# Mutating a nanobody against a bacterial UPF0235 protein

The starting design was a nanobody modelled against the bacterial UPF0235 protein ENJ84_07720.

Target: MEKHYEWIGNDLVLKIRTVPRASRDHVGQLVGDRIKIHITAPPVEGKANKYLRKFLSKQFKVAPSNITLLSGETHRDKRLKIPAPQKIPEPFFIQKHH

Starting nanobody: QVQLQESGGGLVQAGGSLRLSCAASGTDFSSNPMGWYRQAPGKERELVAGILGPDSTNYADSVKGRFTISRDNAKNTVYLQMNSLKPEDTAVYYCAVYPPGPGDDGEGKFYWGQGTQVTVSS

In silico complex, binder last:
Amino acid sequence: MEKHYEWIGNDLVLKIRTVPRASRDHVGQLVGDRIKIHITAPPVEGKANKYLRKFLSKQFKVAPSNITLLSGETHRDKRLKIPAPQKIPEPFFIQKHH
Amino acid sequence: QVQLQESGGGLVQAGGSLRLSCAASGTDFSSNPMGWYRQAPGKERELVAGILGPDSTNYADSVKGRFTISRDNAKNTVYLQMNSLKPEDTAVYYCAVYPPGPGDDGEGKFYWGQGTQVTVSS
């Protein structure tokens, strides 16, 4: 079974499933090859991706504008590239890249 | 309340083996991701090995091929078999788990054990 992440050079590619309308932004559980990310985004088209970038920016300590949505612009299942993350939060269970 | 207890650490010569154990109460390892972390003096804590799902594990590059993570669901216990040990493996080893919070949307909490010392002499 494939993992919810992959390193391409120093860039982290993350496979997620967004869960909107959460009471608080948080890291959820692994489901298959994806990790759930609960976000407080309202159910308005286009806002979920902004909330997601903001949350991931804080988690991995990179600027939100540097986080690239690779796929899933309008789908709950997304792939994102996080360049050279300065922190790997423990709930993600991601091996650091050396 | 989640409690994790590591055991199996000690002093071993380079090239030797140790098996670490982590017994849990208050949570069920069989359905939650867990991992072994280590922290050497003056270094940050790092994930060494993780069980992410039934057939999904990951390992730090520095231990791949030498360490094996496994679990015994009946005993609610996870293990780290460490072979071909090197002095650079010297660290305090911590077991950790991230169980979900209450309900389908509950925010999880990350729990650590107290750690067990592994010292590898040259």
């Amino acid at each position: 079974m494939e993992k919810h992440y992959e390193w391409i050079g120093n860039d982290l590619v993350l496979k997620i499933r967004t869960v909107p309308r959460a009471s608080r932004d948080h890291v959820g559980q692994l489901v298959g090859d994806r990790i759930k990310i609960h976000i407080t985004a309202p159910p308005v088209e286009g806002k979920a991706n902004k909330y997601l970038r903001k949350f991931l920016s804080k988690q991995f300590k990179v600027a939100p504008s540097n986080i690239t949505l690779l796929s899933g612009e309008t789908h709950r299942d997304k792939r994102l590239k996080i360049p050279a993350p300065q922190k790997i939060p423990e709930p993600f269970f991601i091996q650091k890249h050396h | 309340q989640v409690q994790l207890q590591e055991s199996g650490g000690g002093l071993v010569q380079a090239g030797g083996s140790l098996r670490l154990s982590c017994a849990a109460s208050g949570t069920d390892f069989s359905s939650n991701p867990m991992g072994w972390y280590r922290q050497a003096p003056g270094k940050e804590r790092e994930l060494v090995a993780g069980i992410l799902g039934p057939d999904s594990t990951n390992y730090a590059d520095s231990v791949k091929g030498r360490f094996t993570i496994s679990r015994d669901n009946a005993k609610n216990t996870v293990y780290l078999q460490m072979n071909s040990l090197k002095p650079e493996d010297t660290a305090v080893y911590y077991c950790a788990v991230y169980p979900p919070g209450p309900g389908d949307d509950g925010e999880g909490k990350f729990y650590w054990g107290q750690g067990t010392q592994v010292t590898v002499s040259s």

Residues are numbered sequentially along each chain, without antibody conventions. The nanobody's CDR3 loop lay along target Arg24 to Gln29, while Pro33 of CDR1 and Leu52 of CDR2 rested on target Leu30 and Phe93. Framework residues, together with CDR2 Asn58 and CDR3 Phe110, met the target stretch from Glu90 to Lys96. All structures and binding outcomes here were computed, and none was tested experimentally.

## Design 1

The CDR2 mutations were aspartate 55 to leucine and tyrosine 59 to phenylalanine; the old residues grazed target Met1 and Gln95, respectively. The predicted verdict for binding was no change, and neither was kept. Both replacements stayed peripheral, probably too exposed for greater hydrophobicity to matter.

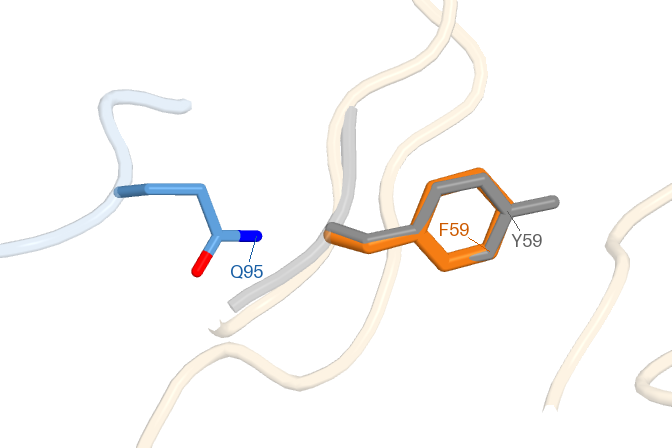
Tyrosine 59 to phenylalanine beside target Gln95, with the old side chain gray, the new orange and the target blue. The close-ups each come from a single predicted structure, whose polar contacts are dashed; the discussion ignores those that don't recur across predictions.

## Design 2

This design changed proline 33 to arginine and, in CDR3, proline 100 to leucine. The first proline had rested on target Leu30 and Phe93, the second on Gln29. Modelled binding rose, making this the best design so far.

Arg33 hydrogen-bonded to the target backbone at Gly28 and Pro91 while still lying against Phe93, and Leu100 covered target Gly28 and Gln29. Arginine's long stem and hydrogen-donating tip plausibly suited this mixed surface, although either mutation could explain the gain.

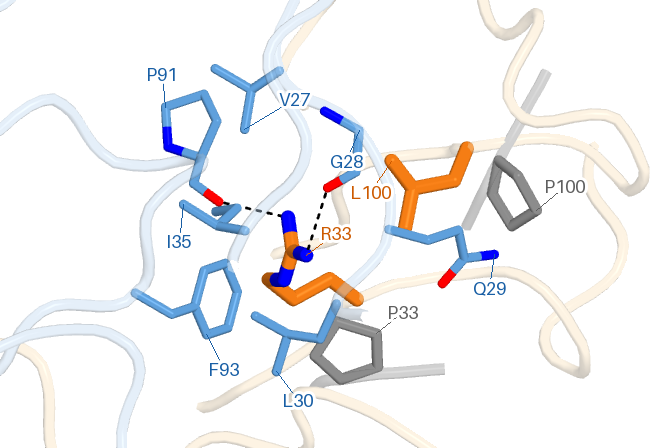
Proline 33 to arginine and proline 100 to leucine, with target Gly28, Gln29, Pro91 and Phe93.

## Design 3

Reverting arginine 33 to proline, at the link between target Gly28 and Pro91, was paired with phenylalanine 110 to methionine, against target Glu90, Pro91 and Phe93. The pair left predicted affinity about unchanged and was dropped. Pro33 retained only its Phe93 contact, while Met110 preserved phenylalanine's packing. Either arginine's hydrogen bonds were dispensable or methionine compensated.

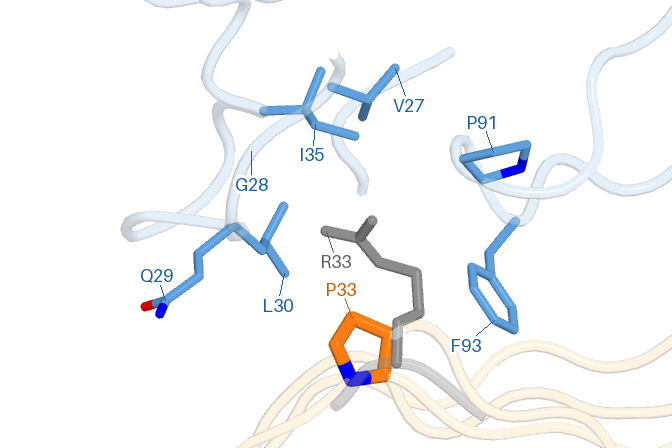
Arginine 33 to proline near target Gly28, Pro91 and Phe93.

## Design 4

The same sites received arginine 33 to glutamate and phenylalanine 110 to methionine. Under this variant, the modelled interaction was strongly disfavoured, and no reliable complex emerged. Only position 33 differed from design 3, implicating glutamate, whose negative charge probably suited the target's backbone carbonyls poorly.

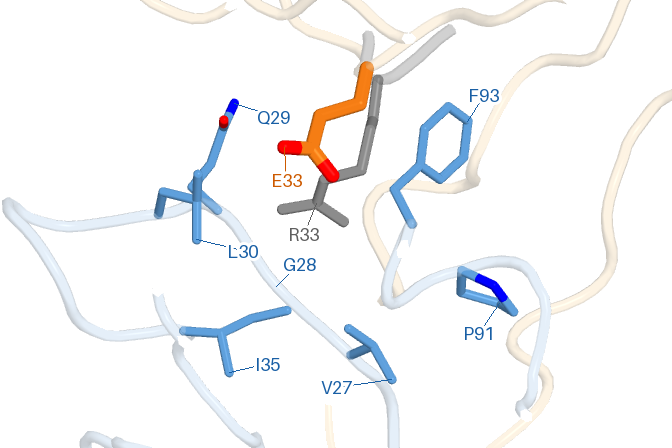
Arginine 33 to glutamate, overlaid on the earlier pose near target Gly28, Pro91 and Phe93.

## Design 5

The mutations were tyrosine 59 to aspartate, at the fringe of target Gln95, and leucine 100 to serine, over target Gly28 and Gln29. Against the best design so far, they likely tied on binding and were not retained. Ser100 touched only Gln29, and nanobody Asn58 and Ala60 lost hydrogen bonds to Gln95. Neither mutated site appeared to need a large side chain.

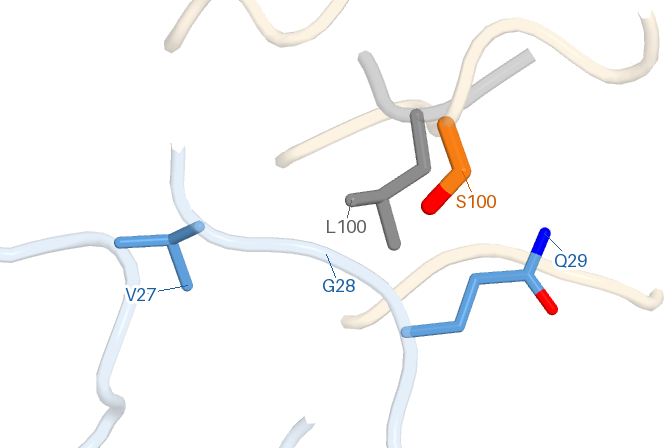
Leucine 100 to serine beside target Gly28 and Gln29.

## Design 6

Glycine 35 to serine in CDR1 accompanied threonine 57 to valine in CDR2. The originals had only brushed target Phe93 and Met1, respectively. The predicted verdict was severe impairment, with no dependable pose. Serine may have crowded Phe93, but such faint contacts could not establish the cause.

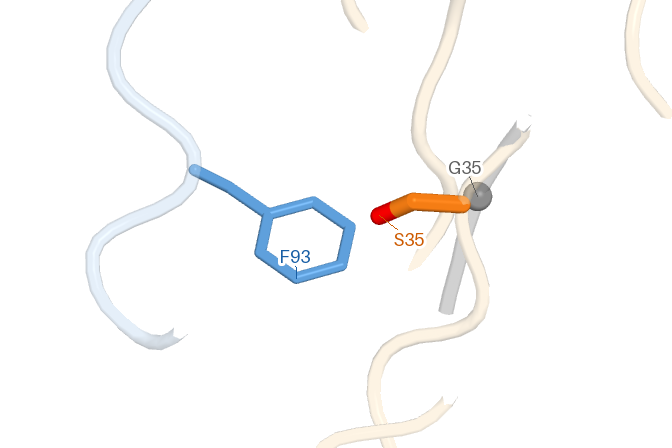
Glycine 35 to serine, overlaid on the earlier pose beside target Phe93.

## Design 7

This design combined methionine 34 to leucine, at the edge of target Phe93, with aspartate 104 to glutamate in CDR3. Asp104 had formed a salt bridge with target Lys36 and hydrogen bonds with His26, Gln29 and His38. Binding dropped sharply in the model. Glu104 kept all those contacts, and only a hydrogen bond from nanobody Asn58 to target Gln95 disappeared, leaving the size of the drop unexplained.

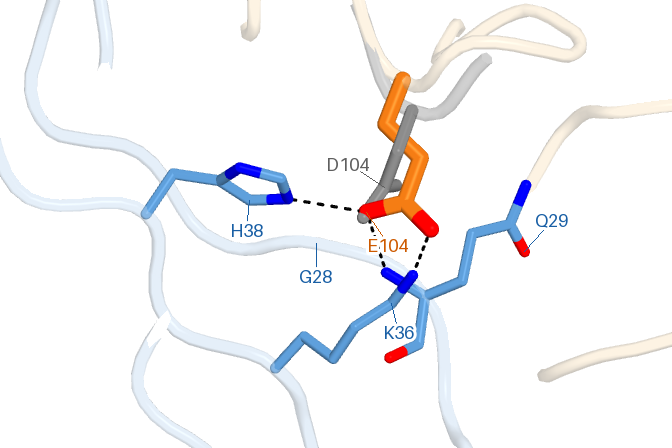
Aspartate 104 to glutamate among target Gly28, Gln29, Lys36 and His38.

## Design 8

The mutations were leucine 52 to glycine and phenylalanine 110 to tryptophan. Both originals had touched target Phe93, with leucine also meeting Leu30 and phenylalanine Glu90 and Pro91. Introducing them greatly decreased predicted affinity.

Trp110 gained a hydrogen bond to the target's Glu90 backbone, but neither replacement pressed against Phe93, and nanobody Asn58 lost hydrogen bonds to target Phe93 and Gln95. Uncovering the hydrophobic Phe93 ring was a likely cost.

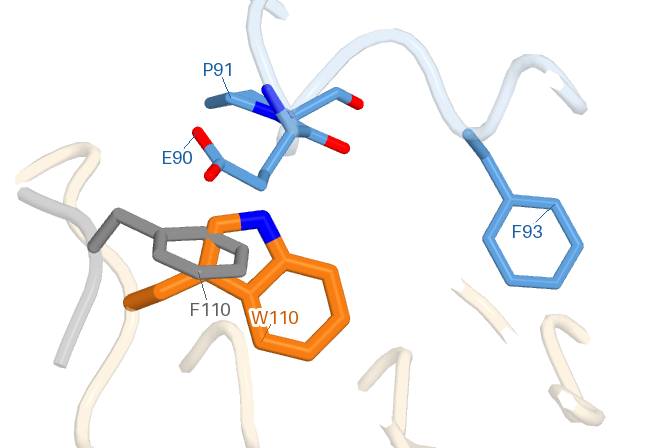
Phenylalanine 110 to tryptophan beside target Glu90, Pro91 and Phe93.

## Design 9

Glycine 53 to serine, at a CDR2 site without stable target contact, joined phenylalanine 110 to methionine, against target Glu90, Pro91 and Phe93. The modelled interaction was favoured, and this became the best design so far.

Met110 kept the same partners, Ser53 made no lasting contact, and nanobody Arg33 gained packing against target Leu30. Flexible methionine may have fitted more comfortably, or serine may have steadied CDR2.

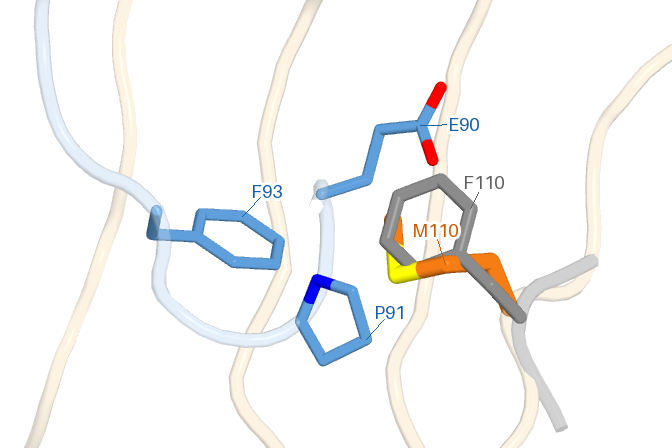
Phenylalanine 110 to methionine against target Glu90, Pro91 and Phe93.

## Design 10

In CDR3, glutamate 107 to serine altered a residue whose backbone bonded to target Arg24, while methionine 110 to tyrosine altered the packing against target Glu90, Pro91 and Phe93. Against the best design so far, the pair likely lost heavily on binding, yielding no trustworthy complex. Tyrosine's hydroxyl may have fitted badly where phenylalanine had been tolerated, or losing negative charge near Arg24 may have mattered.

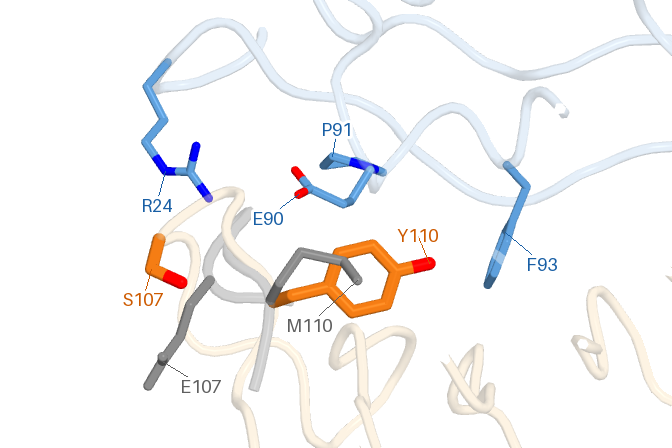
Methionine 110 to tyrosine and glutamate 107 to serine, with target Arg24, Glu90, Pro91 and Phe93.

## Design 11

Glycine 35 to phenylalanine, close to target Phe93, came with aspartate 104 to alanine, at the salt bridge to target Lys36. The predicted verdict was severe impairment, without a settled pose. Crowding at 35 and lost polar bonds at 104 were both plausible causes.

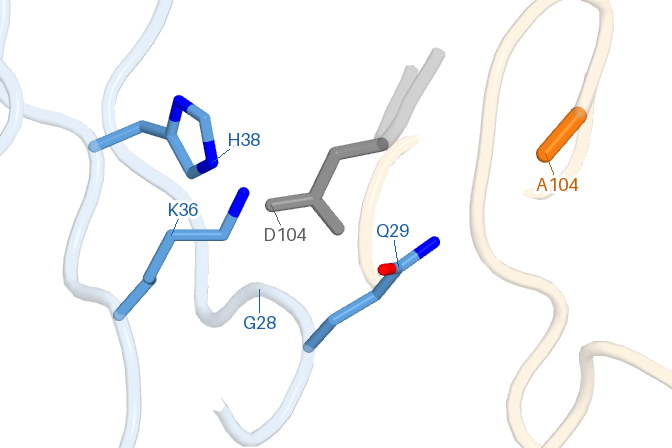
Aspartate 104 to alanine, overlaid on the earlier pose near target Gln29, Lys36 and His38.

## Design 12

The CDR3 mutations were tyrosine 98 to arginine and glycine 101 to alanine. Tyr98 had lain against target Val27 and Pro91, hydrogen-bonding to the Val27 backbone; Gly101's backbone had bonded to target Gln29. Modelled binding fell steeply, and placement became uncertain. Arginine may have buried a charge, or alanine may have restricted the loop.

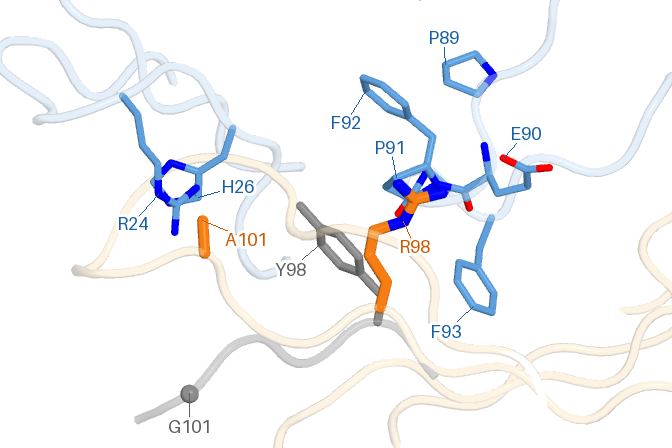
Tyrosine 98 to arginine and glycine 101 to alanine, overlaid on the earlier pose near target His26, Pro91 and Phe93.

## Design 13

Methionine 34 to threonine changed a residue skimming target Phe93, and aspartate 105 to phenylalanine changed one whose backbone bonded to target Arg24. Introducing both increased predicted affinity, giving a new best design so far.

Thr34 remained marginal, and Phe105 made no persistent contact. Elsewhere, nanobody Asn32 replaced Gly101 as a hydrogen-bond partner of target Gln29, and Leu52 reached target Lys3 and His4. The benefit was probably indirect, through repositioned loops.

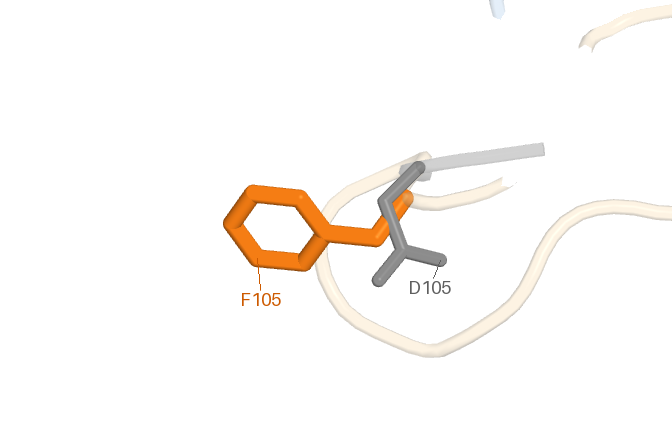
Aspartate 105 to phenylalanine, with no target residue close enough to draw.

## Design 14

Serine 56 to leucine, in CDR2 bordering target Glu2 and Lys3, accompanied glutamate 107 to proline, at a backbone bond to target Arg24. The modelled interaction was strongly disfavoured, with no credible pose. Proline may have distorted CDR3, or leucine may have suited its charged neighbours poorly.

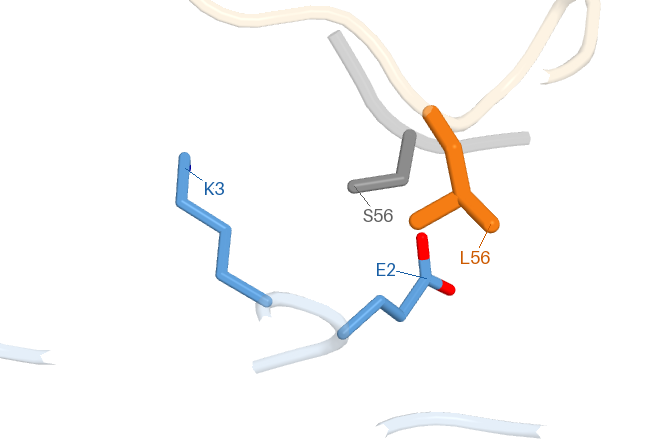
Serine 56 to leucine, overlaid on the earlier pose beside target Glu2 and Lys3.

## Design 15

The mutations were aspartate 104 to glycine, at the polar cluster around target Lys36, and glycine 106 to tyrosine, at a backbone bond to target Arg24. Against the best design so far, they likely lost on binding. Neither replacement held a stable contact, suggesting that this part of CDR3 had disengaged.

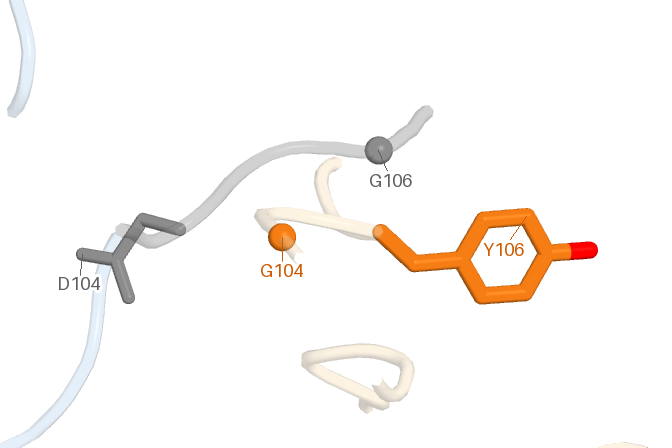
Aspartate 104 to glycine and glycine 106 to tyrosine, with the old nanobody overlaid on the new pose and no target residue close enough to draw.

## Design 16

Serine 56 to leucine, near target Glu2 and Lys3, was combined with aspartate 104 to glycine, facing target Lys36 and His38. The predicted verdict was severe impairment, with no reliable placement. Design 15 had retained a pose with Gly104, so suspicion also fell on Leu56, shared with design 14.

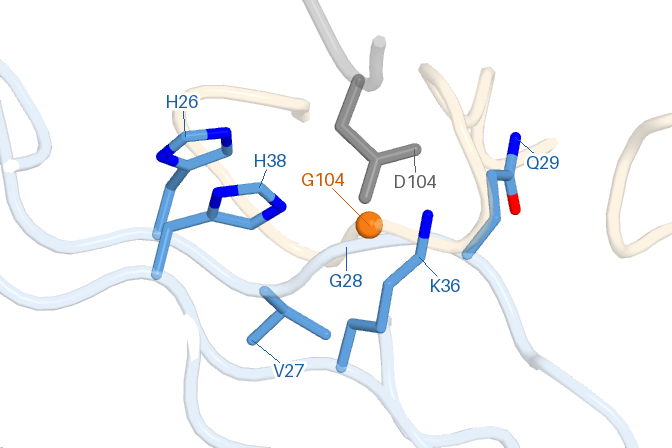
Aspartate 104 to glycine, overlaid on the earlier pose near target His26, Gln29, Lys36 and His38.

## Design 17

Arginine 33 to valine, at the backbone bonds to target Gly28 and Pro91, joined aspartate 104 to serine, at the target Lys36 salt bridge. Modelled binding dropped sharply, leaving no convincing complex. Because proline had been tolerated at 33, losing Asp104 seemed the likelier cause, though this remained unproven.

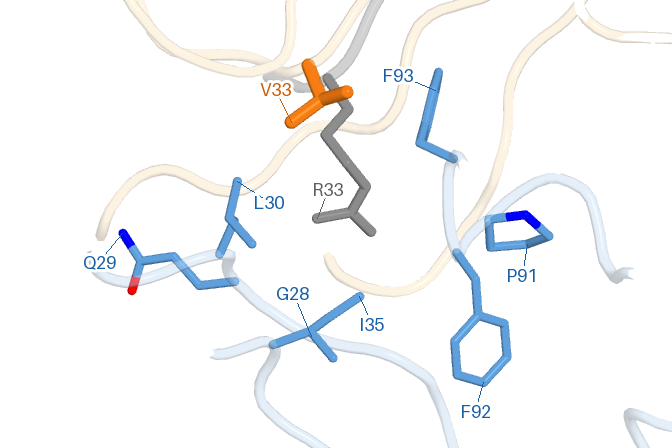
Arginine 33 to valine near target Gly28, Leu30, Pro91 and Phe93.

## Design 18

Tyrosine 98 to alanine, against target Val27 and Pro91, was paired with leucine 100 to phenylalanine, over target Gly28 and Gln29. Introducing them decreased predicted affinity. Ala98 lost the Val27 contacts, Phe100 touched only Gln29, and nanobody Asp104 lost bonds to target His26 and Gln29. Removing the tyrosine ring plausibly loosened CDR3, though phenylalanine may have contributed.

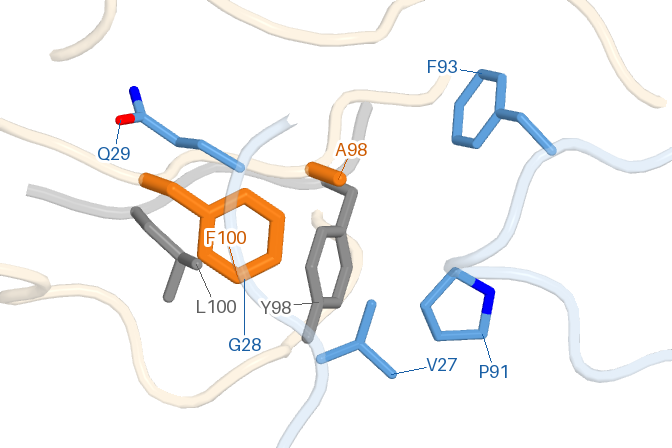
Tyrosine 98 to alanine and leucine 100 to phenylalanine near target Val27, Gln29 and Pro91.

## What the predictions favored

Design 13 was best overall, with a confidently modelled interface and far better predicted binding than the start. It carried Arg33, Thr34, Ser53, Leu100, Phe105 and Met110.

Final nanobody: QVQLQESGGGLVQAGGSLRLSCAASGTDFSSNRTGWYRQAPGKERELVAGILSPDSTNYADSVKGRFTISRDNAKNTVYLQMNSLKPEDTAVYYCAVYPLGPGDFGEGKMYWGQGTQVTVSS

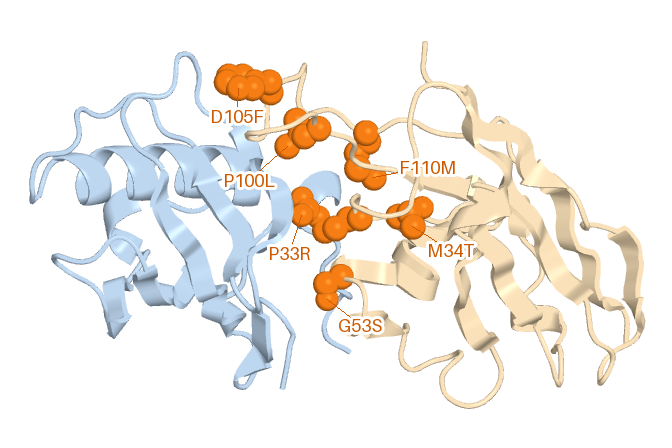
The final complex, with the target pale blue, the nanobody pale orange and mutated side chains as orange spheres.

The predictions favored hydrophobic cover for target Phe93, supplied by nanobody Leu47, Leu52 and methionine or phenylalanine at 110. Arginine at 33 added backbone hydrogen bonds, although proline was tolerated. Along the target's Arg24 to Gln29 stretch and neighbouring Lys36, they favored Tyr98 for packing and hydrogen bonding, and Asp104 for its short, acidic side chain. Nanobody Asn58 supplied hydrogen bonds to target Tyr5, Phe93 and Gln95, while positions 55, 59 and 100 were more forgiving.

The clearest thing to avoid was glutamate at 33. With less certainty, because the mutations came in pairs, the predictions also discouraged enlarging Gly35, placing leucine at 56, using tyrosine or tryptophan at 110, and replacing Leu52, Tyr98, Asp104 or Glu107.